A binder for this site on a Methyloversatilis lysozyme has to cover a patch of leucine, isoleucine and alanine side chains while accommodating the polar and charged groups around it. Burying nonpolar surface is favorable, but taking water away from a polar group is costly unless the binder supplies a new partner. All structures and binding effects described here are computed predictions, and experiments might show something different.

Target sequence: METPFPTRTSDRARRLLKYHEQGPGGGFARKPYKCAAGKWTIGWGHVILPHETFIEIDEAEAGHLLDTDLASCELIVRSLNAGLEQHEFDAVVLFIFNIGIGAFDTSTLKAKLRERNRVAASAQFGRWVYVTNPKTKRKERADGLVIRRTVEQMLFDGRGERAIVAERTRLERLAAKGSL

Starting minibinder, 71 residues: MARYRFTEREIRAAARLFSRYMRENGGDYEKALLQVVRNGHRTPASRILFRLAVQRGEPYLRRAIRRYARR

This is the structural model for those sequences.
Amino acid sequence: METPFPTRTSDRARRLLKYHEQGPGGGFARKPYKCAAGKWTIGWGHVILPHETFIEIDEAEAGHLLDTDLASCELIVRSLNAGLEQHEFDAVVLFIFNIGIGAFDTSTLKAKLRERNRVAASAQFGRWVYVTNPKTKRKERADGLVIRRTVEQMLFDGRGERAIVAERTRLERLAAKGSL
Amino acid sequence: MARYRFTEREIRAAARLFSRYMRENGGDYEKALLQVVRNGHRTPASRILFRLAVQRGEPYLRRAIRRYARR
Repeated sequence: METPFPTRTSDRARRLLKYHEQGPGGGFARKPYKCAAGKWTIGWGHVILPHETFIEIDEAEAGHLLDTDLASCELIVRSLNAGLEQHEFDAVVLFIFNIGIGAFDTSTLKAKLRERNRVAASAQFGRWVYVTNPKTKRKERADGLVIRRTVEQMLFDGRGERAIVAERTRLERLAAKGSL
Repeated sequence: MARYRFTEREIRAAARLFSRYMRENGGDYEKALLQVVRNGHRTPASRILFRLAVQRGEPYLRRAIRRYARR
């Protein structure tokens, strides 16, 4: 199989990302809302920038915002020149989209990708499941991050979309029961 | 991202801005590129630089510095 140099996130990866970046009513957010982290957000997880003004957007504009946000991540992953297959490229883009470019820049994941060590790189996704409790300053495991990292790791490892969605569903059921 | 047509004036301004990022980072292209992404919304020049990097790639930015920013 030929291994082209990927430049853009695949449609499959975009579907997987959109599921996690839905607005409060499902689907893309048509109007600004404040996310759990306290940031003004619209569309498919677009954090509203200081110079931007939004009242209401449609699906096409939500898609454009997503494309621009993905382009930032895609540029960073392309710059690694790590010889990634499309599914590996996709997984890292989705990871950066959620974790942020700054956190990725200093990550062990980035280091293992540069070393072309796929096994070690894959193992890094599961480490990124903590948030800092603002009151206690302690790191706490977040079910939502466990689920996202699992989806991203499976995608990185070349698992098919159907298998990924099935595992995501299983984990969501466990999380709903307090068993994740 | 939709393709954008760049004017020479825009490319020159973008190249000068990227040259500044390079100097700020001690010649480290990767760190300069991180600034391209982080700053890509702030000014007309930084928005054009971001689009240029996306459309034409990092090797083009290196060549653009040699062509436009060394004058």

At the start, the binder's second helix lays L33, L34 and V37 across the target's L75, I76 and I101, while its E30 forms salt bridges with target K110 and R114. From the third helix, F50, A53 and V54 cover target A71, S72 and L75. Each round alters the working design, meaning the best binder so far.

Round 1 tries H41N, which ranks lower than the start. Binder H41, in the loop between the second and third helices, rests against target L49 and H51, whereas asparagine only grazes L49. Losing the ring's contact surface may be the cost, and the substitution is dropped.

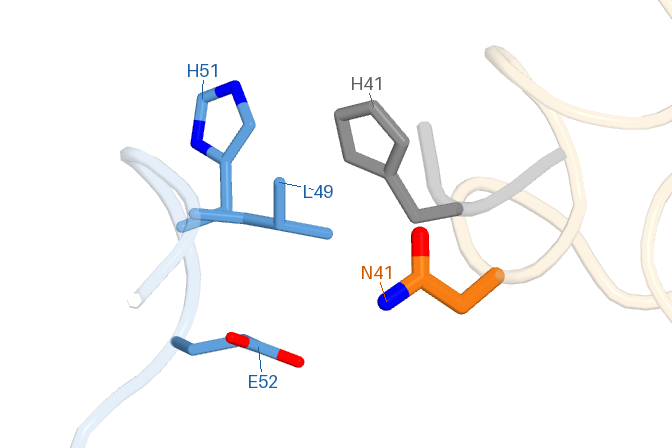
H41N is shown with the old side chain in gray, the new one in orange, and target L49, H51 and E52 in blue. These views use one predicted model apiece and draw its polar contacts as dashes; the description keeps to bonds found in a majority of the models.

Round 2 combines Y29R with H41T for a predicted gain. Position 29, on the second helix, has no consistent target contact as either residue. Threonine gives up the histidine's packing and only brushes target H51. Elsewhere, binder F50 reaches target T68, and binder E30 is no longer close to the like charge of target D105. These indirect changes may help, but neither substitution can be credited alone. Both enter the working design.

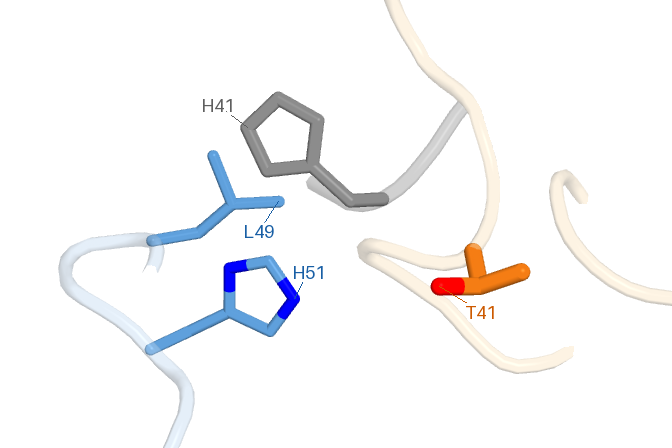
H41T is shown beside target L49 and H51.

In round 3, A53D brings a predicted loss. The binder's alanine sits against target L75, but aspartate finds no lasting contact and the binder adopts a different pose. A carboxylate is probably a poor neighbor for leucine, which cannot replace the water around it. A53 stays.

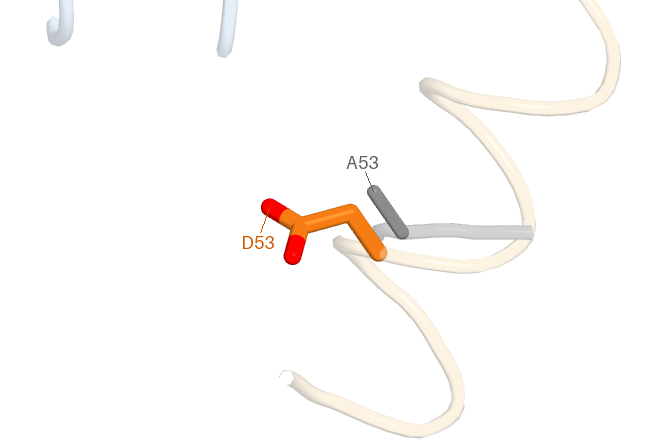
A53D is shown with the old binder laid onto the new pose and no target residue near enough to draw.

Round 4, V54L, ranks far lower. Binder V54 lies against target A71 and L75, and with leucine there the binder cannot be placed reliably. Both side chains are nonpolar, so shape is the likely problem: leucine reaches farther and branches at a different carbon. The working design keeps valine.

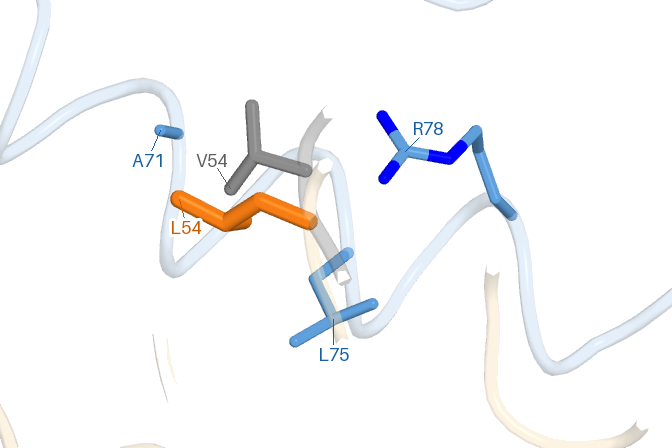
V54L is shown with target A71, L75 and R78.

V37N, in round 5, causes a large predicted loss and is discarded. Binder V37 nestles among target S72, L75, I76 and I101, in the middle of the nonpolar patch, and the variant has no well-defined binding pose. Asparagine is similar in size to valine, which points to the cost of burying an amide among mostly hydrocarbon neighbors.

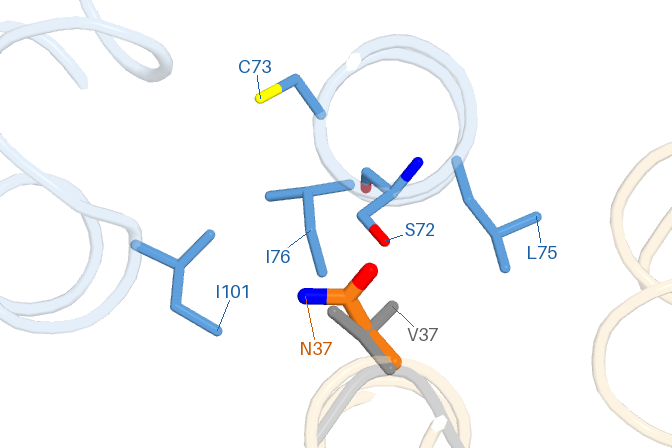
V37N is laid onto the earlier design's pose among target S72, C73, L75, I76 and I101.

Round 6 pairs R38Y with R56Y, and the result ranks lower. Binder R38 only skims target I101, while tyrosine there hydrogen-bonds to the backbone of target G102. Position 56 has no persistent target contact before or after, and binder V37 loses its contact with target L75. A new hydrogen bond evidently does not guarantee a better design, although the loss cannot be assigned to either substitution. Both arginines remain.

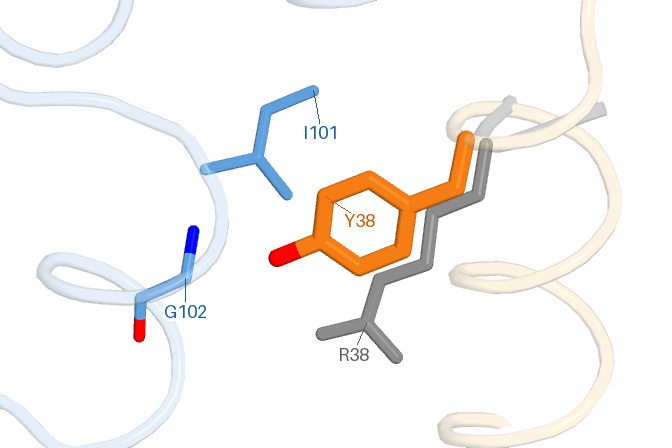
R38Y is shown near target I101 and G102.

With L33F in round 7, the design ranks far lower. Binder L33 makes only light contact with target L75 and S79, which might suggest room to grow, yet phenylalanine leaves the binder's placement uncertain. The rigid ring may not fit the gap, or it may disturb the binder's own helix packing. Leucine is retained.

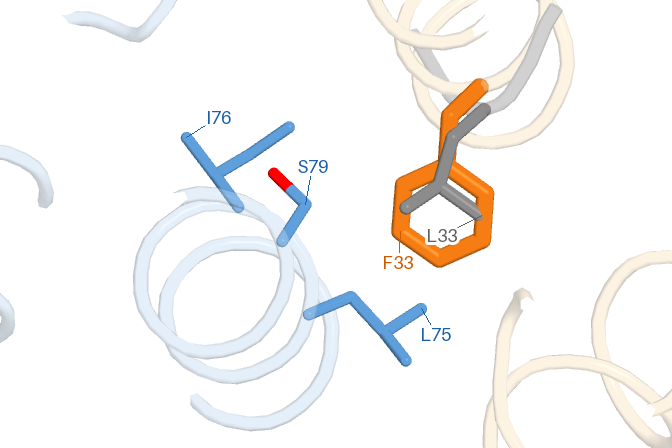
L33F is shown with target L75, I76 and S79.

Round 8 introduces R42Q and G57E, and the predicted loss is large. Both are binder loop positions: R42 leans on target H51, while G57 has no regular target partner. No dependable pose emerges for the variant. Glutamine may lose the arginine's packing, or the loop may need glycine's backbone freedom, and this round cannot separate the two. Neither substitution is kept.

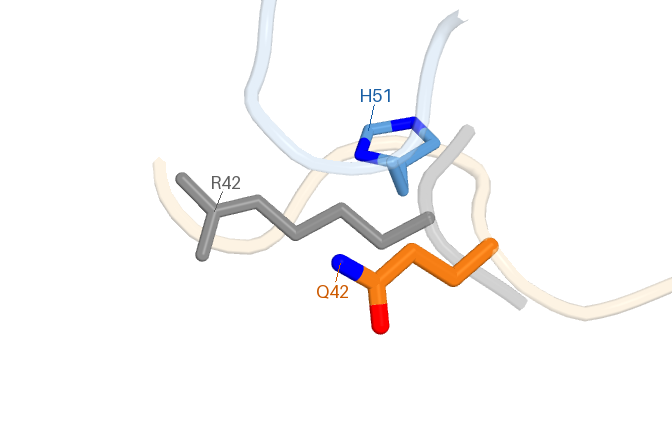
R42Q is laid onto the earlier design's pose next to target H51.

Round 9 makes F50Y, which ranks lower. The binder's phenylalanine covers target T68, A71 and S72, whereas tyrosine hydrogen-bonds to S72 and the backbone of T68. Meanwhile binder V37 loses target L75, and binder E30 again lies near target D105. The polar bonds apparently do not repay the lost packing, so F50 stays.

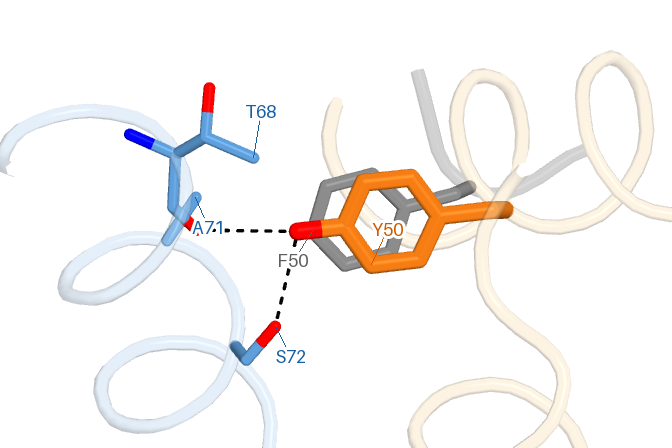
F50Y is shown against target T68, A71 and S72.

In round 10, R42M gives a predicted loss and is set aside. Methionine makes only glancing contact with target H51, where arginine rests firmly. The pose also shifts, separating binder V37 from target L75 and binder F50 from target T68. This suggests that a loop residue at the edge can help seat both helices.

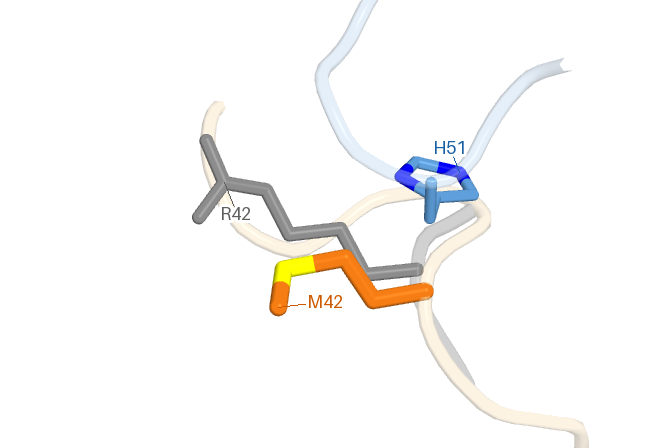
R42M is shown beside target H51.

Round 11 tries E30D, and the predicted gain is large. Aspartate keeps the salt bridges to target K110 and R114 with a side chain one methylene shorter, although it sits near the negative charge of target D105. Binder K31 now forms a salt bridge with D105 and binder L33 settles against target I76, while binder V37 loses target L75. The shorter reach plausibly seats the second helix better, and aspartate also has less flexibility to give up on binding. D30 joins the working design.

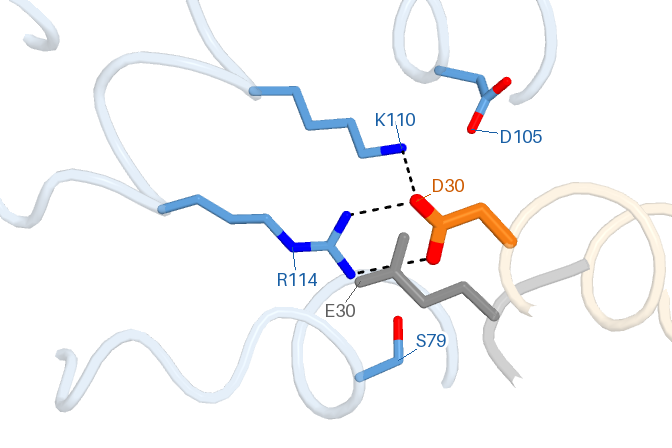
E30D is shown with target S79, D105, K110 and R114.

Round 12, combining L33F and T41Y, ranks far lower. In the working design, binder L33 now lies against target L75 and I76, and binder T41 hydrogen-bonds to target H51 through both backbone and side chain. The variant has no reliable pose and is dropped. L33F alone produces a large loss in round 7 and could account for this one, so the effect of T41Y remains unknown.

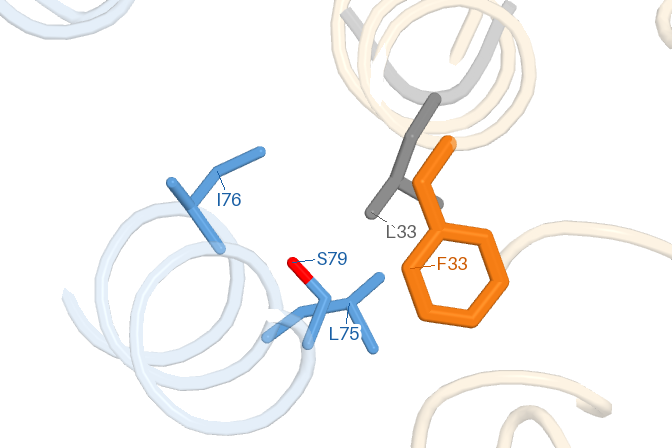
L33F is shown near target L75, I76 and S79.

M1D and A53Q together, in round 13, bring a large predicted loss. Binder M1 loosely contacts target R8, D67, T68 and A71, and binder A53 still rests on target L75. After the substitutions, the binder's position is unresolved. Trouble from a larger polar residue at 53 would agree with round 3, but an aspartate near target D67 could also contribute. The working design is unchanged.

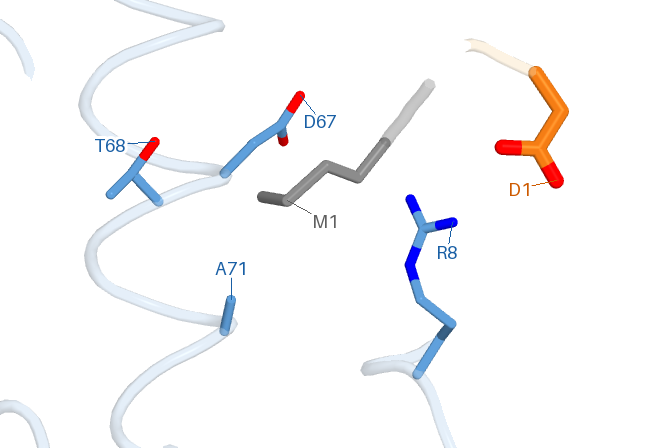
M1D is laid onto the earlier design's pose with target R8, D67, T68 and A71.

Round 14 makes F50W, which ranks higher and is carried forward. Tryptophan preserves the phenylalanine's packing against target T68 and A71 and turns the contact with target S72 into a hydrogen bond, for which the indole NH is a natural donor. Tyrosine also bonds to S72 in round 9, so the advantage probably lies in making that bond while keeping the nonpolar contact.

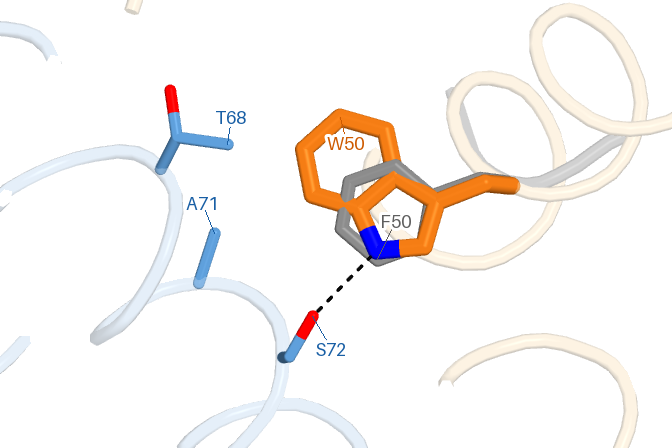
F50W is shown against target T68, A71 and S72.

In round 15, V54S ranks far lower and is not kept. The binder's backbone at 54 still hydrogen-bonds to target R78, but the packing against target A71 disappears, as does the backbone hydrogen bond from binder T41 to target H51. Taken with V54L, this suggests that the position needs both nonpolar character and a compact shape.

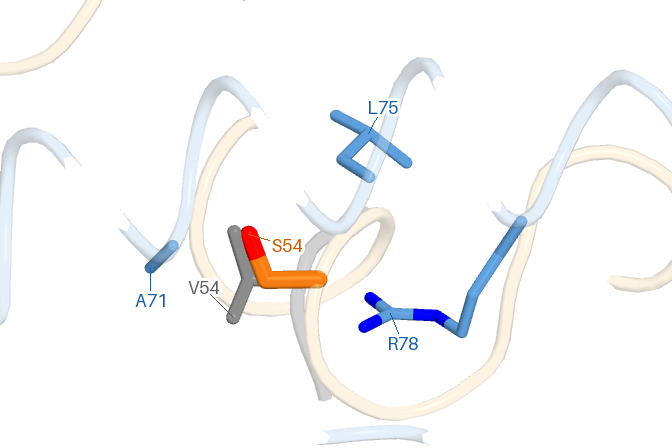
V54S is shown with target A71, L75 and R78.

The best design overall is the one from round 14, carrying Y29R, E30D, H41T and F50W. It ranks far higher than the start, and its interface is predicted with confidence.

Final sequence: MARYRFTEREIRAAARLFSRYMRENGGDRDKALLQVVRNGTRTPASRILWRLAVQRGEPYLRRAIRRYARR

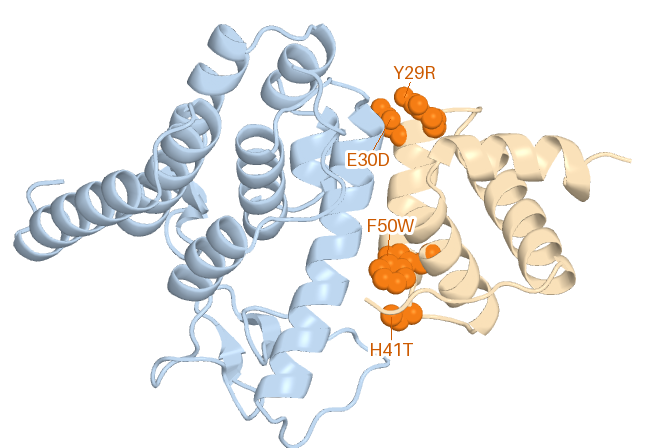
The whole final complex is shown with the target in pale blue, the binder in pale orange, and the side chains that differ from the start as orange spheres.

The predictions favor a binder that meets this target's nonpolar patch with closely fitted aliphatic side chains: L34 and V37 over target I101, with V37 also reaching I76, A53 against L75, and V54 against A71. Binder position 33 fares better as leucine than as phenylalanine, although it is not among the main contacts in the final complex. Extra bulk is favored at position 50, where tryptophan covers target T68 and A71 and bonds to S72.

Around that patch, the predictions favor a short acidic side chain at binder position 30 facing target K110 and R114, with lysine at 31 pairing with target D105. Near target H51 they support keeping binder R42 and T41, though the threonine's benefit is seen only together with Y29R. They argue against polar replacements at 37, 53 and 54, larger side chains at 33 and 54, and new hydrogen bonds that come at the expense of nonpolar packing.